# Editing a nanobody against TusD

The target is the sulfurtransferase complex subunit TusD from unclassified Gammaproteobacteria.

Target sequence: MKISVVVQGSPYSQCCASALAYTEAALESGHEISRVFFHQDGVLVANHFSSPPQDEPDIGKMWSELAEKHELELVVCITSASRRGILDEAESNRNDSKSYNLAANFIVGGLGLLMDAVLESDRAITFGG

Starting nanobody, numbered sequentially rather than by an antibody scheme: QVQLQESGGGLVQAGGSLRLSCAASGGTSSIYFIGWFRQAPGKEREFVAASRWRNGRAYYADSVRGRFTISRDNAKNTVYLEMNSLKPEDTAVYYCAAQLSAYLDTENEELYDFWGQGTQVTVSS

The predicted pose of the binder on its target:
């Protein structure tokens, strides 16, 4: 089964952790993940400057590790990311910013990528805030 | 600046195989996508294949899917295009290109910041 996952809740909410657990379980069951799309506050997971307390799980790192293991597309919405200060190096340079914070395993895309993934998938599942 | 050097082009008979190489140097850690475009005489340049630099996830044009394979040697900062079951229609100059933006639109040549000089592939019938 080909599945698209949409994450709208922040890494500080249960829905991002639930999406991670679902995605990992789906992959272990032999399903294909078309794309994991982070929208709204979900894009905050890609901020590599985030530093959770030492005794709490680092959800962003866990998403990154899952993506490396399975070659997942972790896509943050460009509009949601820009509004929340999540920039890659190229976007940082265009905005005359002095630094960038997009975590290395995340890429950026427009909302059209979500629509394409939904149309190509057998199932689309949204984890809201 | 990123610099790209293609190699491996040449003349091959239809049905044959060829492997192109693209060696990347200069700031390669900034690359998000690296890939191949081709241009046949009198035609527009078209997307062939791309790879996510960090993890190797591959993207292919429909015309080459199943026949071409893109891969990367992390240690050598080199991307390969293995071309099998070649057809006369695959005759073109093949260009390696690198995208430094994280924006996922691998077929959009306007997003590719650096380009190699191109290598000729000729497939005889």
């Amino acid at each position: 089964m080909k599945i698209s996952v949409v994450v709208q809740g922040s890494p500080y909410s249960q829905c991002c952790a639930s999406a991670l657990a679902y995605t990992e379980a789906a992959l272990e069951s032999g399903h294909e993940i078309s794309r994991v799309f982070f929208h709204q506050d979900g894009v905050l997971v890609a901020n590599h400057f985030s530093s959770p307390p030492q005794d709490e799980p680092d959800i962003g790192k866990m998403w990154s590790e899952l993506a490396e293991k399975h070659e997942l597309e972790l896509v943050v919405c460009i509009t949601s990311a820009s509004r929340r200060g999540i920039l890659d190096e190229a976007e940082s340079n265009r905005n005359d910013s002095k630094s960038y914070n997009l975590a290395a395993n995340f890429i950026v895309g427009g909302l059209g990528l979500l629509m394409d993934a939904v149309l190509e998938s057998d199932r689309a599942i949204t984890f809201g805030g | 600046q990123v610099q790209l050097q293609e190699s491996g082009g040449g003349l091959v008979q239809a049905g044959g195989s060829l492997r192109l190489s693209c060696a990347a140097s200069g700031g390669t850690s900034s690359i998000y996508f690296i890939g191949w475009f081709r241009q046949a005489p009198g035609k527009e340049r078209e997307f062939v294949a791309a790879s996510r630099w960090r993890n190797g996830r591959a993207y292919y044009a429909d015309s080459v899917r199943g026949r071409f394979t893109i891969s990367r040697d992390n240690a050598k900062n080199t991307v390969y295009l293995e071309m099998n079951s070649l057809k006369p229609e695959d005759t073109a100059v093949y260009y390696c290109a690198a995208q430094l933006s994280a924006y996922l639109d691998t077929e959009n040549e306007e997003l590719y910041d650096f380009w190699g000089q191109g290598t000729q592939v000729t497939v005889s019938s």

All structures and binding outcomes here are computational estimates, and none has been measured.

Round 1. The edit L104R, in the nanobody's CDR3, makes predicted binding much weaker. Leu104 lies against the target's Glu73, Ile107 and Leu113, and its backbone hydrogen-bonds to that of Val108. With arginine, the model cannot place the nanobody reliably. A long, charged side chain probably suits this largely hydrophobic patch poorly. The starting design remains the running best.

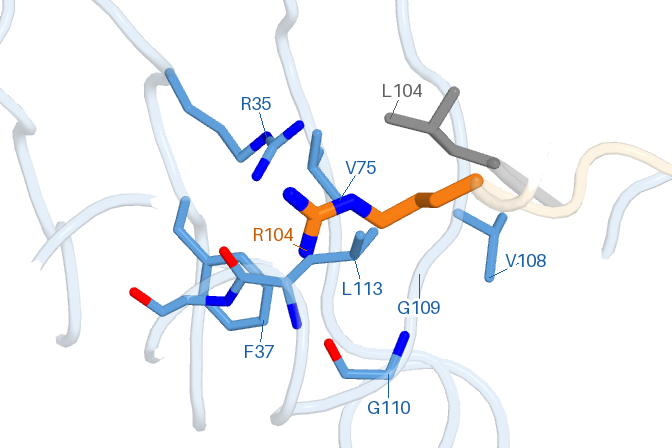
L104R overlaid on the earlier pose near target Val75, Val108 and Leu113, with the old side chain gray, the new one orange and target residues blue. Only one of the repeated predictions is pictured each time, with dashes for its possible hydrogen bonds; a bond that most other predictions lack is treated as absent in the text.

Round 2. With R57K in CDR2, the nanobody is far less likely to bind, by the model. Arg57 rests against the target's Glu73 and forms a salt bridge with it, while the lysine variant has no dependable pose. Both residues are positive, so arginine's reach and its several hydrogen-bond donors may matter more than charge alone. The edit is dropped.

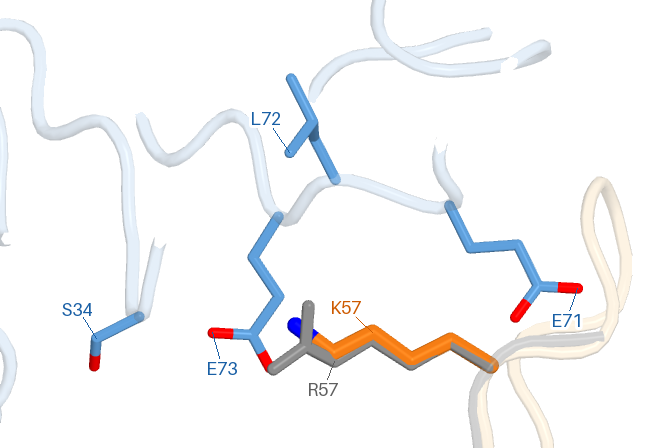
R57K overlaid on the earlier pose, with target Ser34, Glu71 and Glu73.

Round 3. A102F, in CDR3, has a strongly negative predicted effect. Ala102 sits against the target's Asp88 and Val108 and hydrogen-bonds to both through its backbone. A backbone held this close probably leaves little room for a phenyl ring, and the variant's position becomes uncertain. Alanine stays.

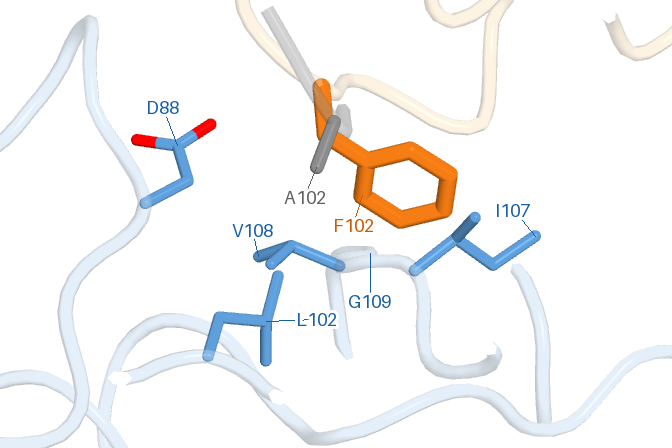
A102F overlaid on the earlier pose, with target Asp88, Leu102 and Val108.

Round 4. L100G, Y103H and L104Q together leave predicted binding far weaker. The nanobody's Leu100 has no lasting target contact, but Tyr103 covers the target's Ile78, Val108 and Gly109, beside the patch that Leu104 occupies. No reliable pose emerges. Lost hydrophobic surface or a loop loosened by glycine could be responsible, and none of the three is kept.

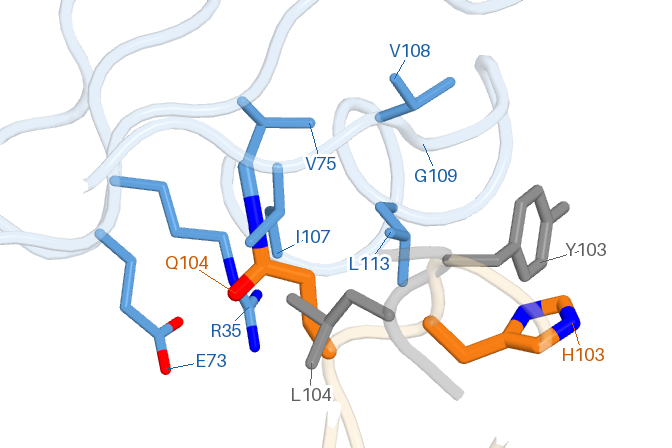
L104Q and Y103H, with target Ile107, Val108, Gly109 and Leu113.

Round 5. Predicted binding is much weaker after Y103F. Phenylalanine retains the ring that meets the target's Ile78, Val108 and Gly109, yet the model no longer settles on a complex. Only a hydroxyl is removed, and it has no evident hydrogen bond to the target, so the contacts do not explain the loss. Tyrosine is retained.

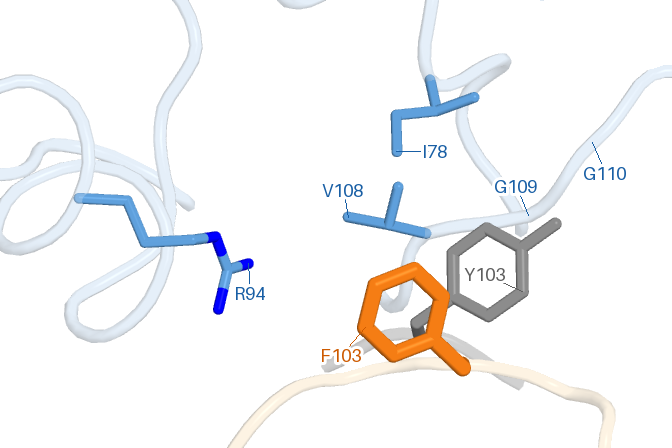
Y103F overlaid on the earlier pose, with target Ile78, Val108 and Gly109.

Round 6. Combining S101Y, A102M and Y103G has a large negative predicted effect. In the running best, Ser101 only grazes the target's Asp88 and Ala90, while Ala102 and Tyr103 sit closely around Val108. The variant, which docks unreliably, adds bulk at two positions and strips the ring from the third. Any of these could disturb the fit, and all are discarded.

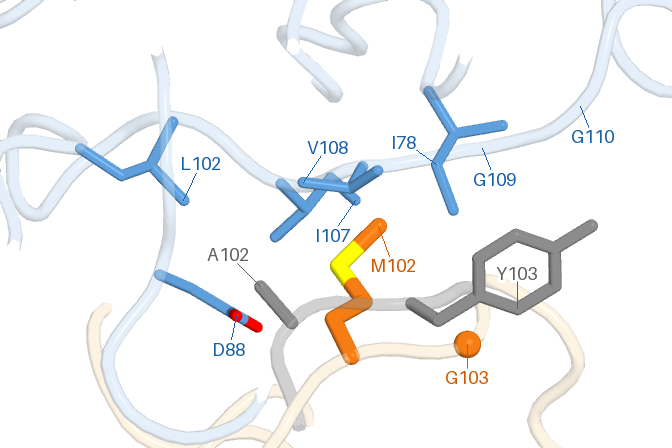
A102M and Y103G overlaid on the earlier pose, with target Ile78, Asp88 and Val108.

Round 7. R52M, R57E and S101Q make the nanobody much less likely to bind, by the model. Arg52 in CDR2 normally touches the target's Ile107 and hydrogen-bonds to the backbone of its Ala104. Methionine cannot donate that bond, and Glu57 would put a negative charge beside the target's Glu73. Repulsion is plausible, but with three edits and no trustworthy pose the cause stays open. The running best is unchanged.

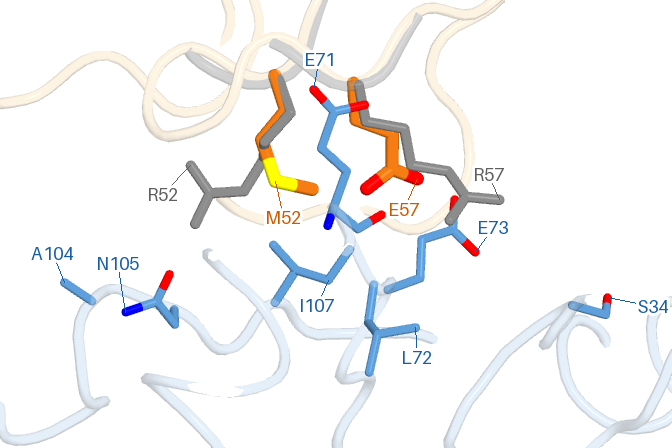
R57E and R52M overlaid on the earlier pose, with target Glu73, Ala104 and Ile107.

Round 8. For Y32G, in CDR1, the predicted effect is strongly negative. Tyr32 leans on the target's Leu102, and without it the model finds no convincing placement. Glycine removes the ring and frees the backbone, so the loss may reflect both a missing hydrophobic contact and a less ordered loop. The edit is set aside.

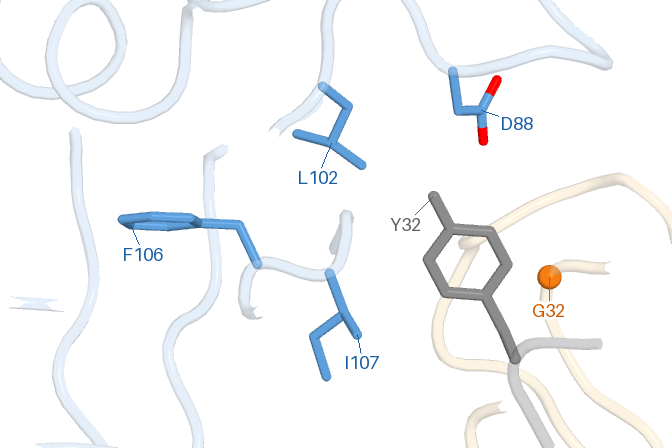
Y32G, with target Asp88, Leu102 and Ile107.

Round 9. R57I, S101R and A102L yield far weaker predicted binding. Isoleucine cannot reproduce Arg57's salt bridge with the target's Glu73, and the other two edits enlarge small residues facing its Asp88. Crowding would agree with round 3, although the pose is too uncertain to separate the effects. None is carried forward.

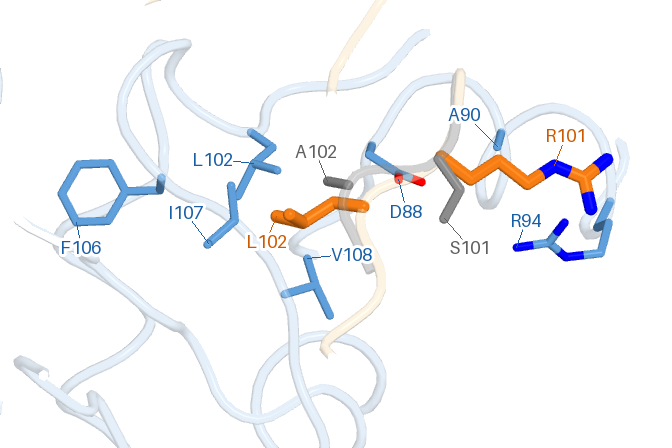
A102L and S101R overlaid on the earlier pose, with target Asp88, Ala90 and Val108.

Round 10. E107Y, in CDR3, makes predicted binding weaker. The nanobody's Glu107 has no consistent contact with the target, yet the tyrosine variant lacks a well-defined pose. The contacts offer no explanation, though an indirect effect on loop shape is possible. Glutamate stays.

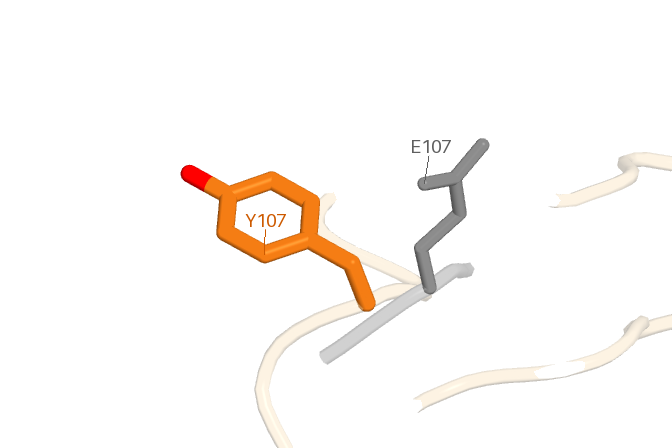
E107Y, with no target residue near enough to be drawn.

Round 11. By the model, S101N leaves the nanobody far less likely to bind. Ser101 merely brushes the target's Asp88 and Ala90, but even this modest enlargement leaves the complex unresolved. Every replacement tried here is larger than serine, so space or local backbone geometry may be limiting. The starting design is still the running best.

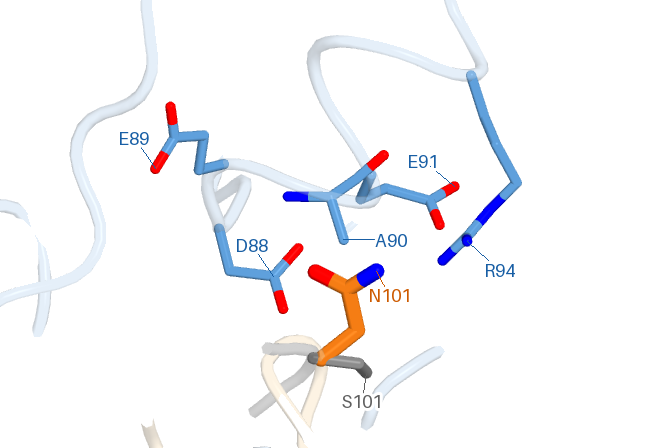
S101N overlaid on the earlier pose, with target Asp88, Glu89 and Ala90.

Round 12. With S29D, R52Q and N55F, predicted binding is stronger. Asn55 in CDR2 touches only the target's Glu71, whereas Phe55 spreads across Ala67, Glu68, Glu71 and Asn105. Gln52 keeps the contact with Ile107 but loses the bond to the target's Ala104, and position 29 in CDR1 makes no steady contact before or after. Elsewhere, the nanobody's Arg54 gives up its salt bridge with Glu68 and its packing against Ala104 and Asn105, and Arg57 comes near the target's like-charged Arg35. The broader contact at position 55 may outweigh these costs, but no edit is isolated. All three enter the running best.

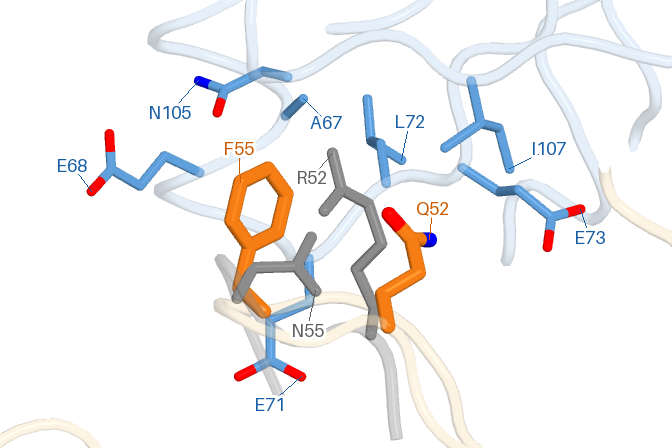
N55F and R52Q, with target Ala67, Glu68, Glu71, Asn105 and Ile107.

Round 13. The predicted effect of F55V is positive. Valine keeps the contacts with the target's Ala67, Glu71 and Asn105 and releases Glu68. The nanobody's Arg54 again rests on Ala104, and Tyr59 gains packing against Glu73. Arg57 loses its Glu73 salt bridge, but escapes Arg35 and gains a hydrogen bond to the backbone of Glu71. A compact hydrophobic side chain seems to cover this spot while letting its neighbours settle. This variant becomes the running best.

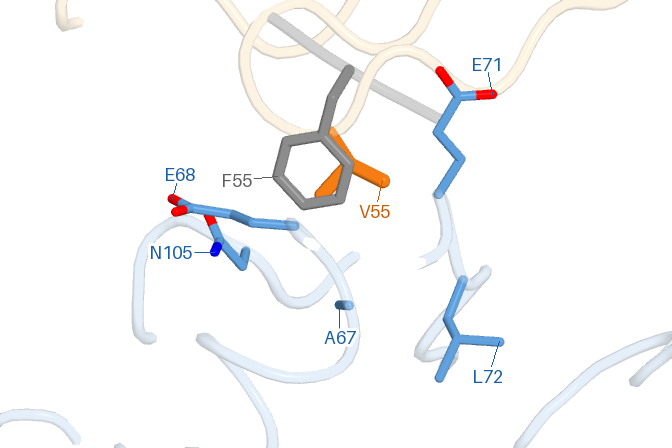
F55V, with target Ala67, Glu68, Glu71 and Asn105.

Round 14. Y32A, G56K and Y103Q together give weaker predicted binding. Ala32 loses tyrosine's contact with the target's Leu102. Gln103 only skims Asp88 and Val108, where Tyr103 covers Ile78, Val108 and Gly109. Lys56 in CDR2, like glycine, hardly meets the target's Glu71. Losing two aromatic contacts is the likeliest cause, though their shares are unknown. The round 13 design stays.

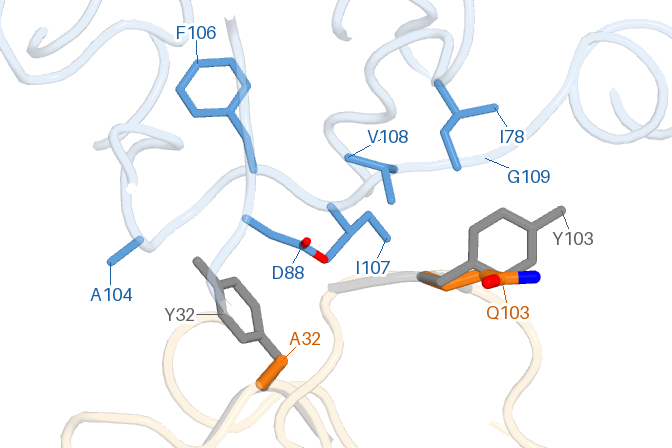
Y103Q and Y32A, with target Ile78, Asp88, Val108 and Gly109.

Round 15. After S30Y in CDR1, the nanobody is much less likely to bind, by the model. Ser30 hydrogen-bonds to the target's Glu89, while Tyr30 lies against the target's Tyr100 instead. The nanobody's Tyr32 gains contacts with Asp88 and the backbone of Leu102, but Arg54 leaves Ala104, and Val55 trades Ala67 and Glu71 for Glu68. The larger residue appears to shift the nanobody, sacrificing a polar bond and unsettling CDR2. Serine is kept.

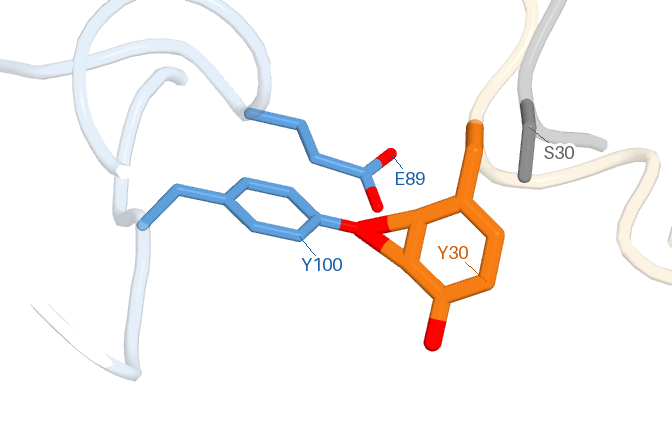
S30Y, with target Glu89 and Tyr100.

Round 16. Y59P, in CDR2, has a large negative predicted effect. Tyr59 both touches and hydrogen-bonds to the target's Glu73, and proline does neither. The target's Glu71 gains a hydrogen bond from Gly56's backbone and a salt bridge with the nanobody's Arg72, but loses its bond to Arg57. Arg54 and Val55 also part from the target's Ala104 and Ala67. Beyond removing a contact, proline may distort the strand supporting this loop. The edit is rejected.

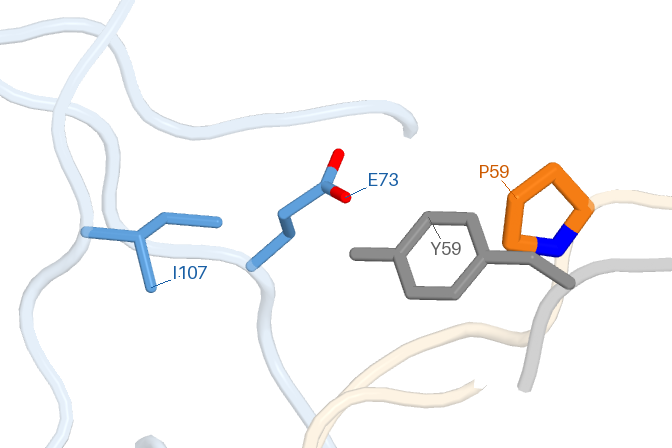
Y59P, with target Glu73 and Ile107.

Round 17. Predicted binding is far weaker with R57Y, Y59F and Y103N. In the running best, Arg57 hydrogen-bonds to the backbone of the target's Ser34 and Glu71, Tyr59 bonds to Glu73, and Tyr103 covers the Ile78 patch. The edits remove the guanidinium group, the hydroxyl and the ring that serve these roles, and no credible pose remains. Each loss could contribute, and all three edits are dropped.

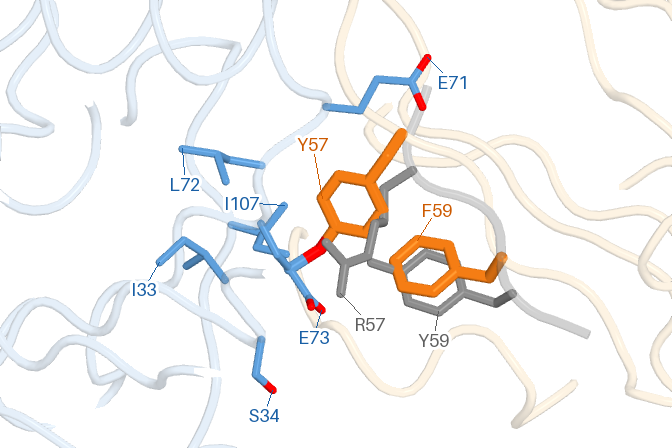
R57Y and Y59F, with target Ser34, Glu71 and Glu73.

Round 18. L100Y, Y103R and L104W have a negative predicted effect. Trp104 preserves leucine's contacts with the target's Ile107 and Leu113 and the backbone bond to Val108, and adds a hydrogen bond to Glu73. Arg103, however, makes only glancing contact with Asp88 and Val108, and the nanobody's position 100 still has no steady partner. The loss of Tyr103 may be responsible, but tryptophan is not tested alone. The running best stands.

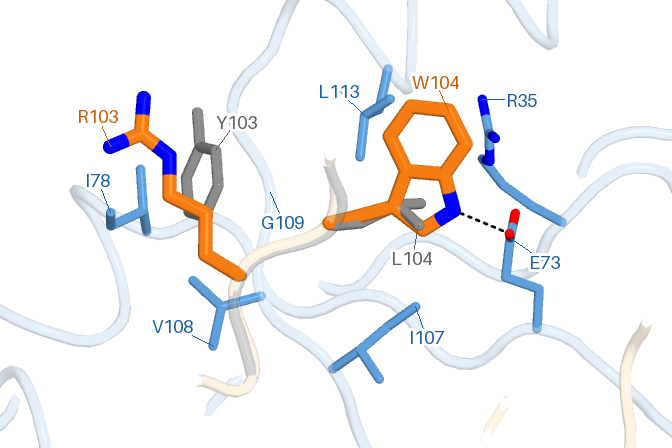
L104W and Y103R, with target Glu73, Ile78, Val108 and Leu113.

The best design overall comes from round 13 and differs from the start by S29D, R52Q and N55V. Its predicted binding is much stronger than the starting design's, and its interface is modelled with confidence.

Final nanobody: QVQLQESGGGLVQAGGSLRLSCAASGGTDSIYFIGWFRQAPGKEREFVAASQWRVGRAYYADSVRGRFTISRDNAKNTVYLEMNSLKPEDTAVYYCAAQLSAYLDTENEELYDFWGQGTQVTVSS

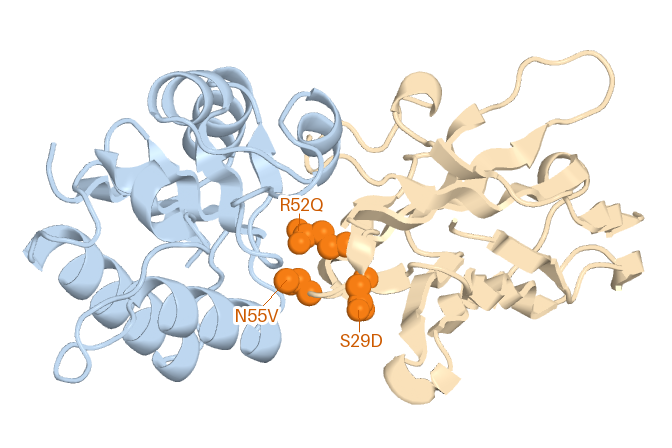
The final complex, with the target pale blue, the nanobody pale orange and the side chains that differ from the start as orange spheres.

Against TusD, the predictions favor a CDR3 that hydrogen-bonds backbone to backbone with the target's Val108. That stretch prefers small residues at nanobody positions 101 and 102, tyrosine at 103 over the target's Ile78 and Gly109, and a hydrophobic residue such as leucine at 104 against Ile107 and Leu113. In CDR1, the favored arrangement keeps Ser30 bonded to the target's Glu89, Tyr32 on Leu102 and Phe33 on Ile107.

In CDR2, the predictions favor a compact hydrophobic residue at 55, where valine outperforms phenylalanine against the target's Ala67, Glu71 and Asn105. Around it, the nanobody's Arg54 bonds to Asn105, Arg57 to the backbone of Ser34 and Glu71, and Tyr59 to Glu73. Glutamine at 52 is compatible with this fit, though neither it nor Asp29 is shown to help on its own. The starting salt bridges to the target's Glu68 and Glu73 appear dispensable.

The changes to avoid, by these predictions, are added bulk at nanobody positions 30, 101 and 102, arginine at 104, proline at 59, and replacement of Tyr32, Arg57 or Tyr103, even by close relatives such as lysine at 57 or phenylalanine at 103.